A phenylalanine, the only aromatic residue in a site built from helix and strand, stands out on our target, an ABM domain-containing protein from Micromonospora.

The target's sequence: MSVITLTQFTIEPGVAGALRTRHTELVAAIRSATPGLVEARLGSVDEQTWVGIWRWDCAEHLQAARRIAPDLPETAAAFSLARAITADDVAVVDEH

The starting binder, an antibody Fv: VH: QVHLEESGGGLVKPGGSLRLSCVASGFTFSDYYMSWIRQAPGKGLEWLSYISNSGDDTSNADSMKGRFTISRDNARSSLYLQVHSLRVEDTAVYYCARAFPPRKVENFFFTHWGQGTLVTVSS VL: QSALTQPPSASGTPGQRVTISCSGSSSIIGRKGIHWYQQLPGTAPKLLIYSNEVRASGVPDRFSGSRSGTSASLAISGLRSEDEADYYCAALDLSRDVYVFGTGTKVTVL

This is the structural model for those sequences.
């Protein structure tokens, strides 16, 4: 069963370019270190509110990635740009 | 290899002041919240303060407000704790710690700790 | 003091399972973030478990954590003499903007 993680970043105006760059680097680091990240999107709701939308092929692969994420410098580099972060896990129950 | 090295502890008389330092290496210091925690001899851990990655936001334990000031110098990868008006009960080992994630969320923890520096307050 | 309460001590013989509780208000033991630290005698604390149940790098799987409601638990299975240490639960109380360590539990291996 696939799982989507939603990570909302609230940022200061003017750091969006840096967030995009660091998100790209984080995705590469995660994919290099652990399997199962099927797709990773970074979307914008407005100038201050950005959402990472990551789809994992199963919960076990998400959990494995969570164990290593604090050890990856790319994780802190991306998260440190935000004034606030919220995160949710979404079990995919229907997909077309 | 993440490394944190505290210094600046020592013997001081009641009413005195000290400046504790922590030098960080092996990671991008400016990406992380940092914290001071202390432990009196034979006692448990007491959180004192944390400071945001930029240094713009701080939080302090209520018991320490007004006497302790946390600061950082990201160019020198250094964390500081200025301690004033020291009392005998401030005798403790003072630890520097790196926090993760670099946000104030319920899921907030200290990934790495230094070895501590001893402050002894005695007349 | 502390808003996170632990038993002051726990003990077992080698090979036994030891469980340490951590209790607090719902504002502190929240939804996502009870962490556990181990402090071996004469050393600095180290991160053992974060986010209720995730073992830190290098922590053996005989250490496990769980949370239910306003209570969290650390379990040590297959107890060994090197597990003799102080253990602290901890959490950020986001509503008060303070970090809280539990009262601490001394584990003794008999």
């Amino acid at each position: 069963m696939s799982v989507i993680t939603l990570t909302q970043f609230t940022i200061e105006p003017g750091v969006a370019g840096a967030l995009r760059t660091r998100h790209t680097e984080l995705v590469a680091a995660i994919r290099s270190a652990t399997p199962g990240l099927v797709e990773a999107r970074l979307g914008s709701v407005d100038e201050q509110t950005w959402v990472g939308i990551w789809r994992w092929d199963c919960a076990e692969h998400l959990q494995a990635a969570r164990r290593i994420a604090p050890d990856l410098p790319e994780t802190a580099a991306a998260f440190s740009l935000a004034r606030a972060i919220t995160a949710d896990d979404v079990a995919v129950v229907d997909e077309h | 290899q993440v490394h944190l090295e505290e210094s600046g502890g020592g013997l001081v008389k009641p009413g005195g002041s000290l400046r504790l330092s922590c030098v960080a290496s092996g990671f991008t210091f400016s990406d992380y919240y940092m914290s001071w925690i202390r432990q009196a001899p034979g006692k448990g851990l007491e959180w004192l303060s944390y400071i945001s990655n930029s240094g713009d936001d701080t939080s302090n334990a209520d018991s320490m407000k007004g006497r302790f000031t946390i600061s950082r110098d990201n160019a020198r990868s250094s964390l500081y704790l200025q301690v004033h008006s020291l009392r005998v009960e401030d005798t403790a080992v003072y630890y520097c710690a790196r926090a993760f994630p670099p946000r104030k969320v319920e899921n907030f923890f200290f990934t790495h700790w230094g070895q501590g520096t001893l402050v002894t307050v005695s007349s | 003091q502390s808003a996170l309460t632990q038993p002051p001590s726990a003990s077992g013989t080698p090979g036994q399972r030891v469980t340490i509780s951590c209790s607090g208000s719902s504002s502190i033991i929240g939804r996502k973030g009870i962490h556990w630290y181990q402090q071996l005698p004469g050393t600095a604390p180290k991160l053992l478990i974060y986010s209720n149940e995730v073992r830190a790098s290098g922590v053996p799987d005989r250490f496990s954590g769980s949370r239910s409601g306003t209570s969290a638990s650390l379990a040590i299975s297959g107890l060994r003499s090197e597990d003799e240490a102080d253990y602290y639960c901890a959490a950020l109380d986001l509503s008060r903007d303070v970090y809280v360590f539990g009262t601490g539990t001394k584990v003794t291996v008999l």

Binder residues carry H: or L: for the heavy or light chain, target residues have no prefix, and numbering runs sequentially along each chain. Nothing here is measured: every structure is predicted, and every outcome comes from comparing modelled interfaces. Each mutant is made from, and judged against, the best design so far, called the reference.

Is predicted binding better after H:p.Phe100Glu, or not? It is worse. An aromatic ring in CDR-H3 gives way to a negative charge. Neither the starting design nor the mutant can be placed reliably on the target, so contacts cannot explain the decline.

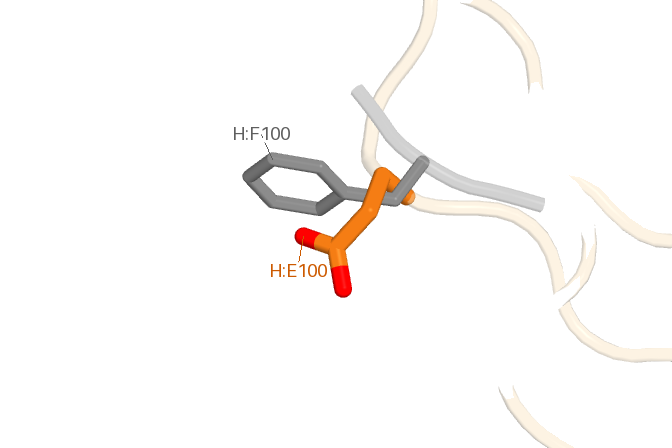
H:p.Phe100Glu, with the old binder overlaid on the new pose, shows the old side chain in gray and the new in orange, while target residues, blue in close-ups, are too distant to appear. In every panel, a dashed line is a polar contact in that particular model; the text follows the consensus of the predictions, so the two can differ.

Briefly, what is H:p.Val105Ile/H:p.Phe109Asp expected to do to binding? Impair it. CDR-H3 gains a slightly larger branched side chain and trades a ring for an acid. The docking remains uncertain, and neither substitution can be singled out.

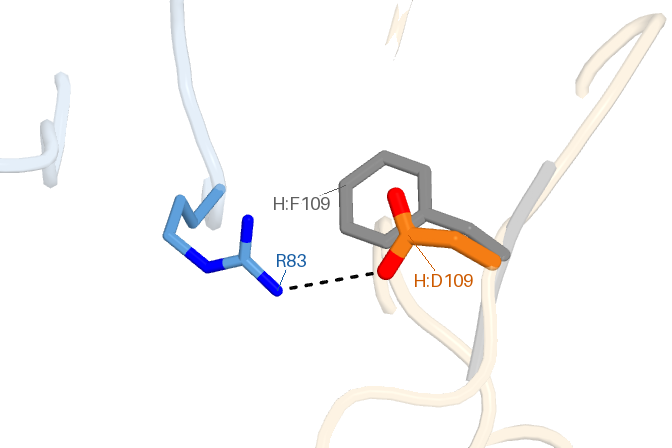
H:p.Phe109Asp is shown with target Arg83, the old binder overlaid on the new pose.

How does H:p.Arg98Lys stack up against the reference on modelled binding? Behind it. The base of CDR-H3 keeps its positive charge but loses arginine's broader hydrogen-bonding group. Without a dependable pose, the cause stays open.

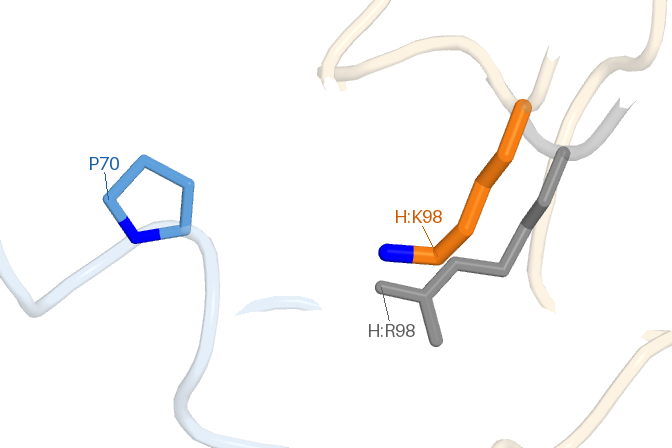
H:p.Arg98Lys is shown with target Pro70.

Is computed binding better after L:p.Lys32Arg/L:p.Tyr50Leu/L:p.Ser57Thr? No, it is worse. Conservative swaps in CDR-L1 and CDR-L2 accompany the loss of a framework aromatic, and there is still no trustworthy interface to inspect.

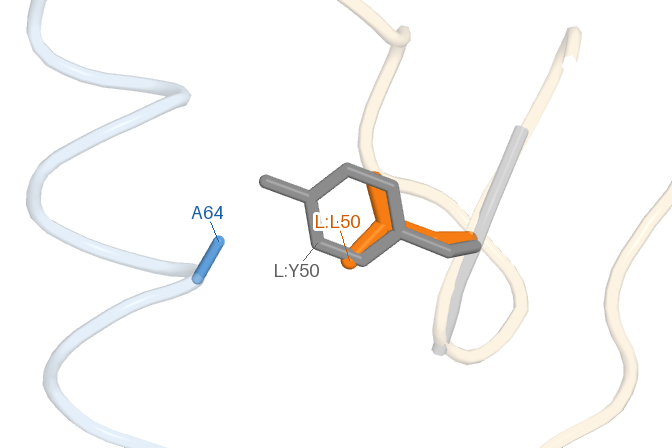
L:p.Tyr50Leu is shown with target Ala64, the old binder overlaid on the new pose.

What does H:p.Pro101Lys do to predicted binding? It impairs it. Replacing rigid proline with flexible, charged lysine may loosen CDR-H3, but the placement is too uncertain to tell. The starting design remains the reference.

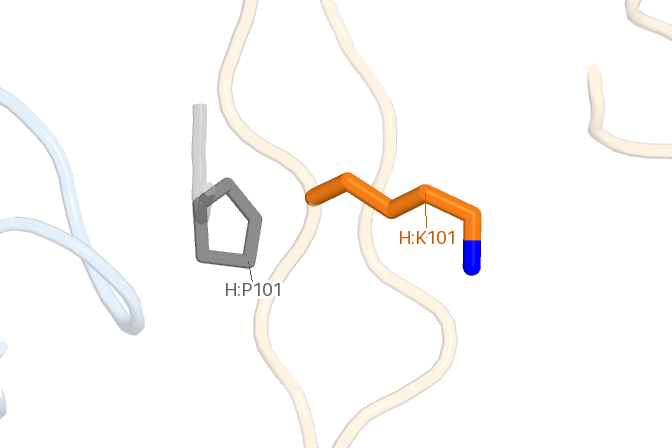
H:p.Pro101Lys is shown with the old binder overlaid on the new pose and no target residue in range.

Where does H:p.Lys104Leu stand against the reference on predicted binding? Far ahead. The Fv now settles into a credible pose, with H:Leu104 of CDR-H3 resting against Ile85 on a target strand. Leucine probably suits this nonpolar neighbour because it can be buried without the cost of stripping water from a charge. This mutant becomes the reference.

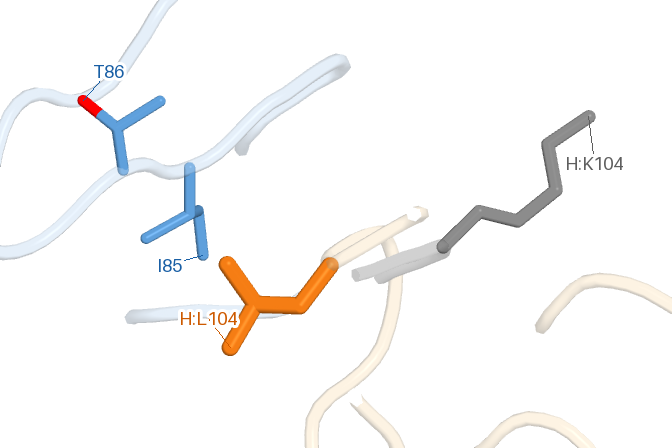
H:p.Lys104Leu is shown with target Ile85 and Thr86.

Is modelled binding better after H:p.Phe100Thr/H:p.His112Ser/L:p.Arg55Glu, or not? It is worse. H:Phe100 lies across Pro70, Thr75, Ala76 and Phe79, whereas the smaller threonine holds no lasting contact. The faint touch of H:His112 on Asp71 goes too, as does a hydrogen bond from L:Ser57 to Asp71.

There are gains: L:Glu55 removes a positive charge from beside Arg67, H:Arg98 forms a salt bridge with Asp71, and H:Pro101 meets Thr75 and Ala76. The lost ring plausibly outweighs them, although this mutant does not isolate it.

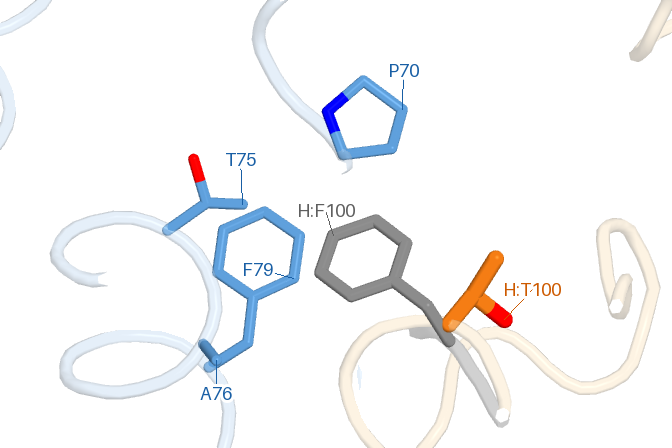
H:p.Phe100Thr is shown with target Pro70, Thr75, Ala76 and Phe79.

In short, what is the predicted effect of H:p.Leu104Lys/L:p.Ile34Val/L:p.Leu94Ile on binding? A large loss. The restored lysine lets go of Ile85, and the hydrogen bond between L:Ser57 and Asp71 disappears. Neither substituted light-chain position engages the target before or after. Together with the earlier gain from leucine alone, this points to H:Lys104 as the likely cause.

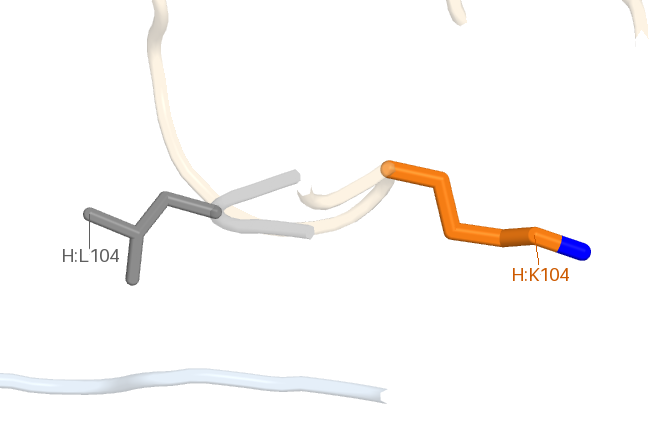
H:p.Leu104Lys is shown with the old binder overlaid on the new pose and no target residue in range.

How does H:p.Asn107Leu/L:p.Glu53Asp/L:p.Val54Ile compare with the reference on computed binding? It comes out ahead. In CDR-L2, L:Ile54 leans on Arg66 and Arg67 as valine does, perhaps covering more of their hydrocarbon stems, and L:Asp53 newly grazes Gln63. Neither asparagine nor leucine at H:107 holds a stable contact here, while H:Leu104 gains Ala84. Credit cannot be divided, and all three substitutions pass into the new reference.

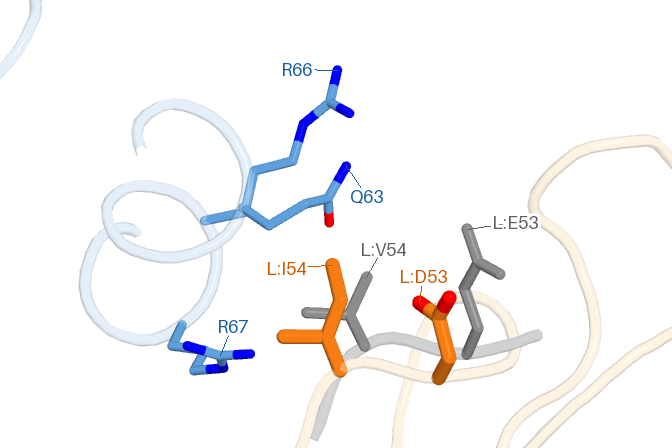
L:p.Val54Ile and L:p.Glu53Asp are shown with target Gln63, Arg66 and Arg67.

Is binding expected to be better after H:p.Tyr32Phe/L:p.Arg31Tyr? No, worse. Either ring at H:32 in CDR-H1 sits against Ala76. In CDR-L1, however, L:Arg31 has a salt bridge with Asp88, and tyrosine offers nothing in its place. The lost charge pair is the likelier explanation, though the missing hydroxyl at H:32 could also matter.

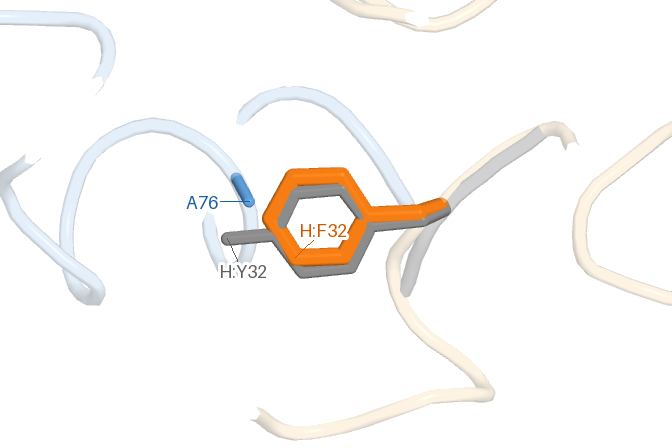
H:p.Tyr32Phe is shown with target Ala76.

Briefly, what does H:p.Asp31Tyr do to predicted binding? Essentially nothing. The CDR-H1 aspartate touches Ala76 and Ser80 and hydrogen-bonds to the latter, while tyrosine gives up that bond and spreads onto Ala77 as well. Elsewhere, H:Leu104 shifts from Ala84 toward Ile85, and H:Val105 leaves Ile85. Gains and losses seem to cancel, and the reference stays.

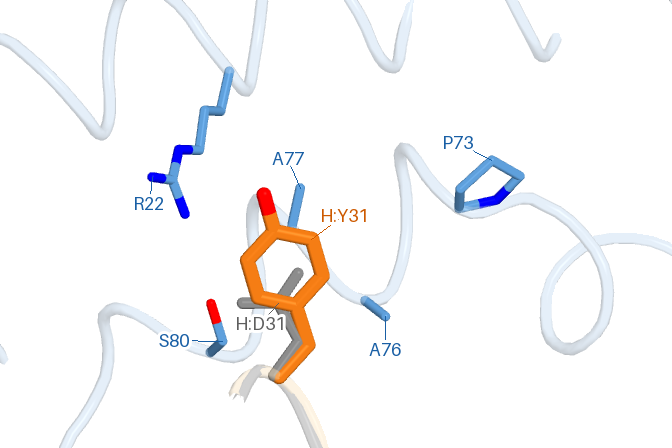
H:p.Asp31Tyr is shown with target Arg22, Pro73, Ala76, Ala77 and Ser80.

How does H:p.Pro102Leu/L:p.Lys32Met/L:p.Tyr50Trp stack up against the reference on modelled binding? Far behind. In the reference, H:Pro102 nestles against Phe79 and Ile85, L:Lys32 hydrogen-bonds to the Ala87 backbone, and L:Tyr50 bonds to the Arg66 backbone while touching Pro70. The mutant no longer docks convincingly. Losing proline's rigidity, lysine's amine or tyrosine's hydroxyl could each contribute, as could tryptophan's bulk.

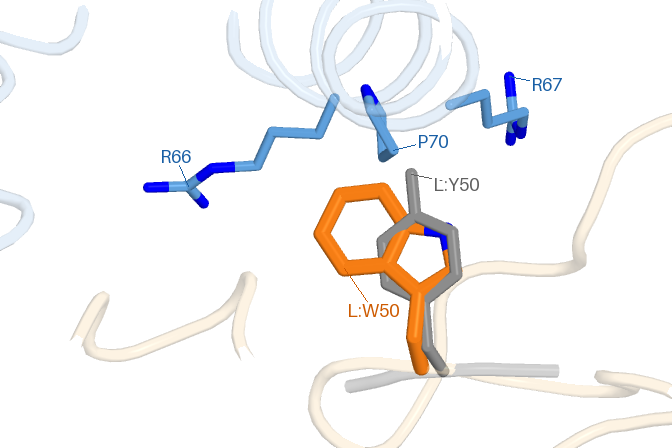
L:p.Tyr50Trp is shown with target Arg66, Arg67 and Pro70.

Is predicted binding better after H:p.Asp31Tyr/H:p.Ala99Gly, or not? Better, yes. H:Tyr31 again forgoes the hydrogen bond to Ser80, but now reaches Arg22 as well as Ala76, Ala77 and Ser80. L:Lys32 gains a salt bridge with Asp89, while H:Leu104 leaves Ala84 and H:Val105 leaves Ile85.

Since the tyrosine alone is neutral, the glycine appears to tip the balance, at least in its company. Neither alanine nor glycine at H:99 holds the target, so the benefit may come from letting CDR-H3 adjust. Both substitutions enter the reference.

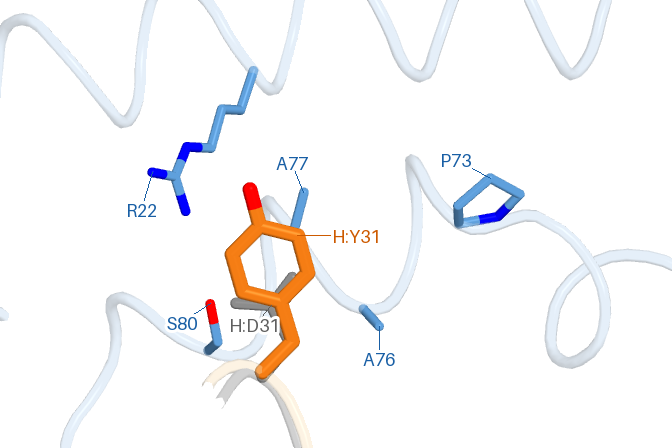
H:p.Asp31Tyr is shown in this mutant with target Arg22, Pro73, Ala76, Ala77 and Ser80.

What is H:p.Leu104Ile/L:p.Lys32Ser computed to do to binding? Weaken it. H:Ile104 keeps Ile85 and adds Phe79, but its neighbours slip: H:Phe100 loses Thr75, H:Pro101 loses Phe79, and H:Pro102 loses Ile85. L:Ser32 removes a positive charge near Arg66 but forfeits the salt bridge with Asp89. Disturbed loop packing, the missing bridge or both may be responsible.

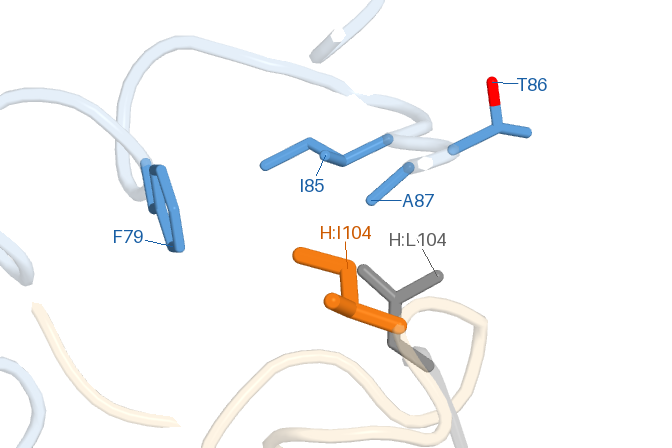
H:p.Leu104Ile is shown with target Phe79, Ile85, Thr86 and Ala87.

Where does L:p.Ile28Leu/L:p.Leu94Ser stand against the reference on predicted binding? Roughly level. These CDR-L1 and CDR-L3 positions make no persistent contact with the target in either form, which probably explains the tolerance. Neither substitution is kept.

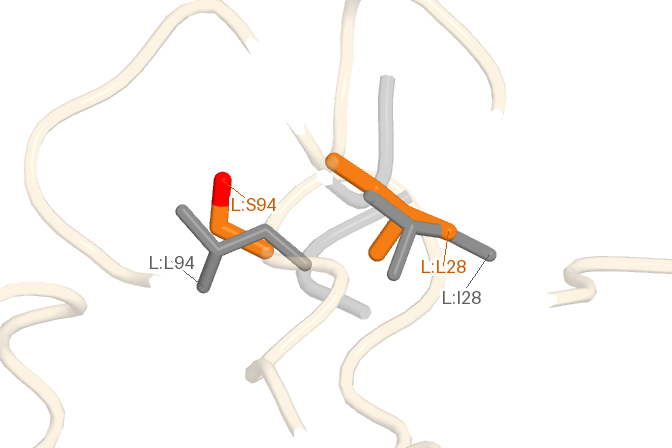
L:p.Ile28Leu and L:p.Leu94Ser are shown with no target residue near enough to draw.

The best design overall carries H:p.Asp31Tyr/H:p.Ala99Gly/H:p.Lys104Leu/H:p.Asn107Leu/L:p.Glu53Asp/L:p.Val54Ile. Its interface is modelled with confidence, and it is predicted to bind far better than the start.

Its sequence: VH: QVHLEESGGGLVKPGGSLRLSCVASGFTFSYYYMSWIRQAPGKGLEWLSYISNSGDDTSNADSMKGRFTISRDNARSSLYLQVHSLRVEDTAVYYCARGFPPRLVELFFFTHWGQGTLVTVSS VL: QSALTQPPSASGTPGQRVTISCSGSSSIIGRKGIHWYQQLPGTAPKLLIYSNDIRASGVPDRFSGSRSGTSASLAISGLRSEDEADYYCAALDLSRDVYVFGTGTKVTVL

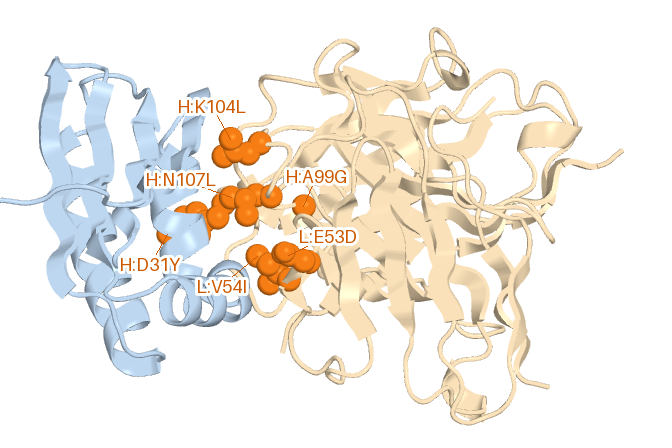
The whole final complex shows the target in pale blue and the binder in pale orange, with side chains that differ from the start as orange spheres.

So what does this target want from a binder? The predictions favor a largely nonpolar CDR-H3 spread over Pro70, Phe79 and Ile85. The clearest preference is for leucine at H:104, against Ile85. Around it, the modelled interface rests on aromatic rings at H:100 and H:109 over Pro70, and on prolines at H:101 and H:102 against Phe79, which H:Leu107 also reaches in the final model. Rings at H:31 and H:32 cover the helix around Ala76, with H:Tyr31 showing a gain only alongside H:Gly99.

On the light chain, the predictions favor keeping L:Tyr50 for backbone hydrogen bonds to Arg66 and Arg67, a branched nonpolar side chain at L:54 against those arginines, and positive charges at L:31 and L:32 toward Asp88 and Asp89, though this evidence comes from combined substitutions. They argue most strongly against lysine at H:104, and more tentatively against replacing the CDR-H3 phenylalanines and prolines or removing the light chain's polar anchors.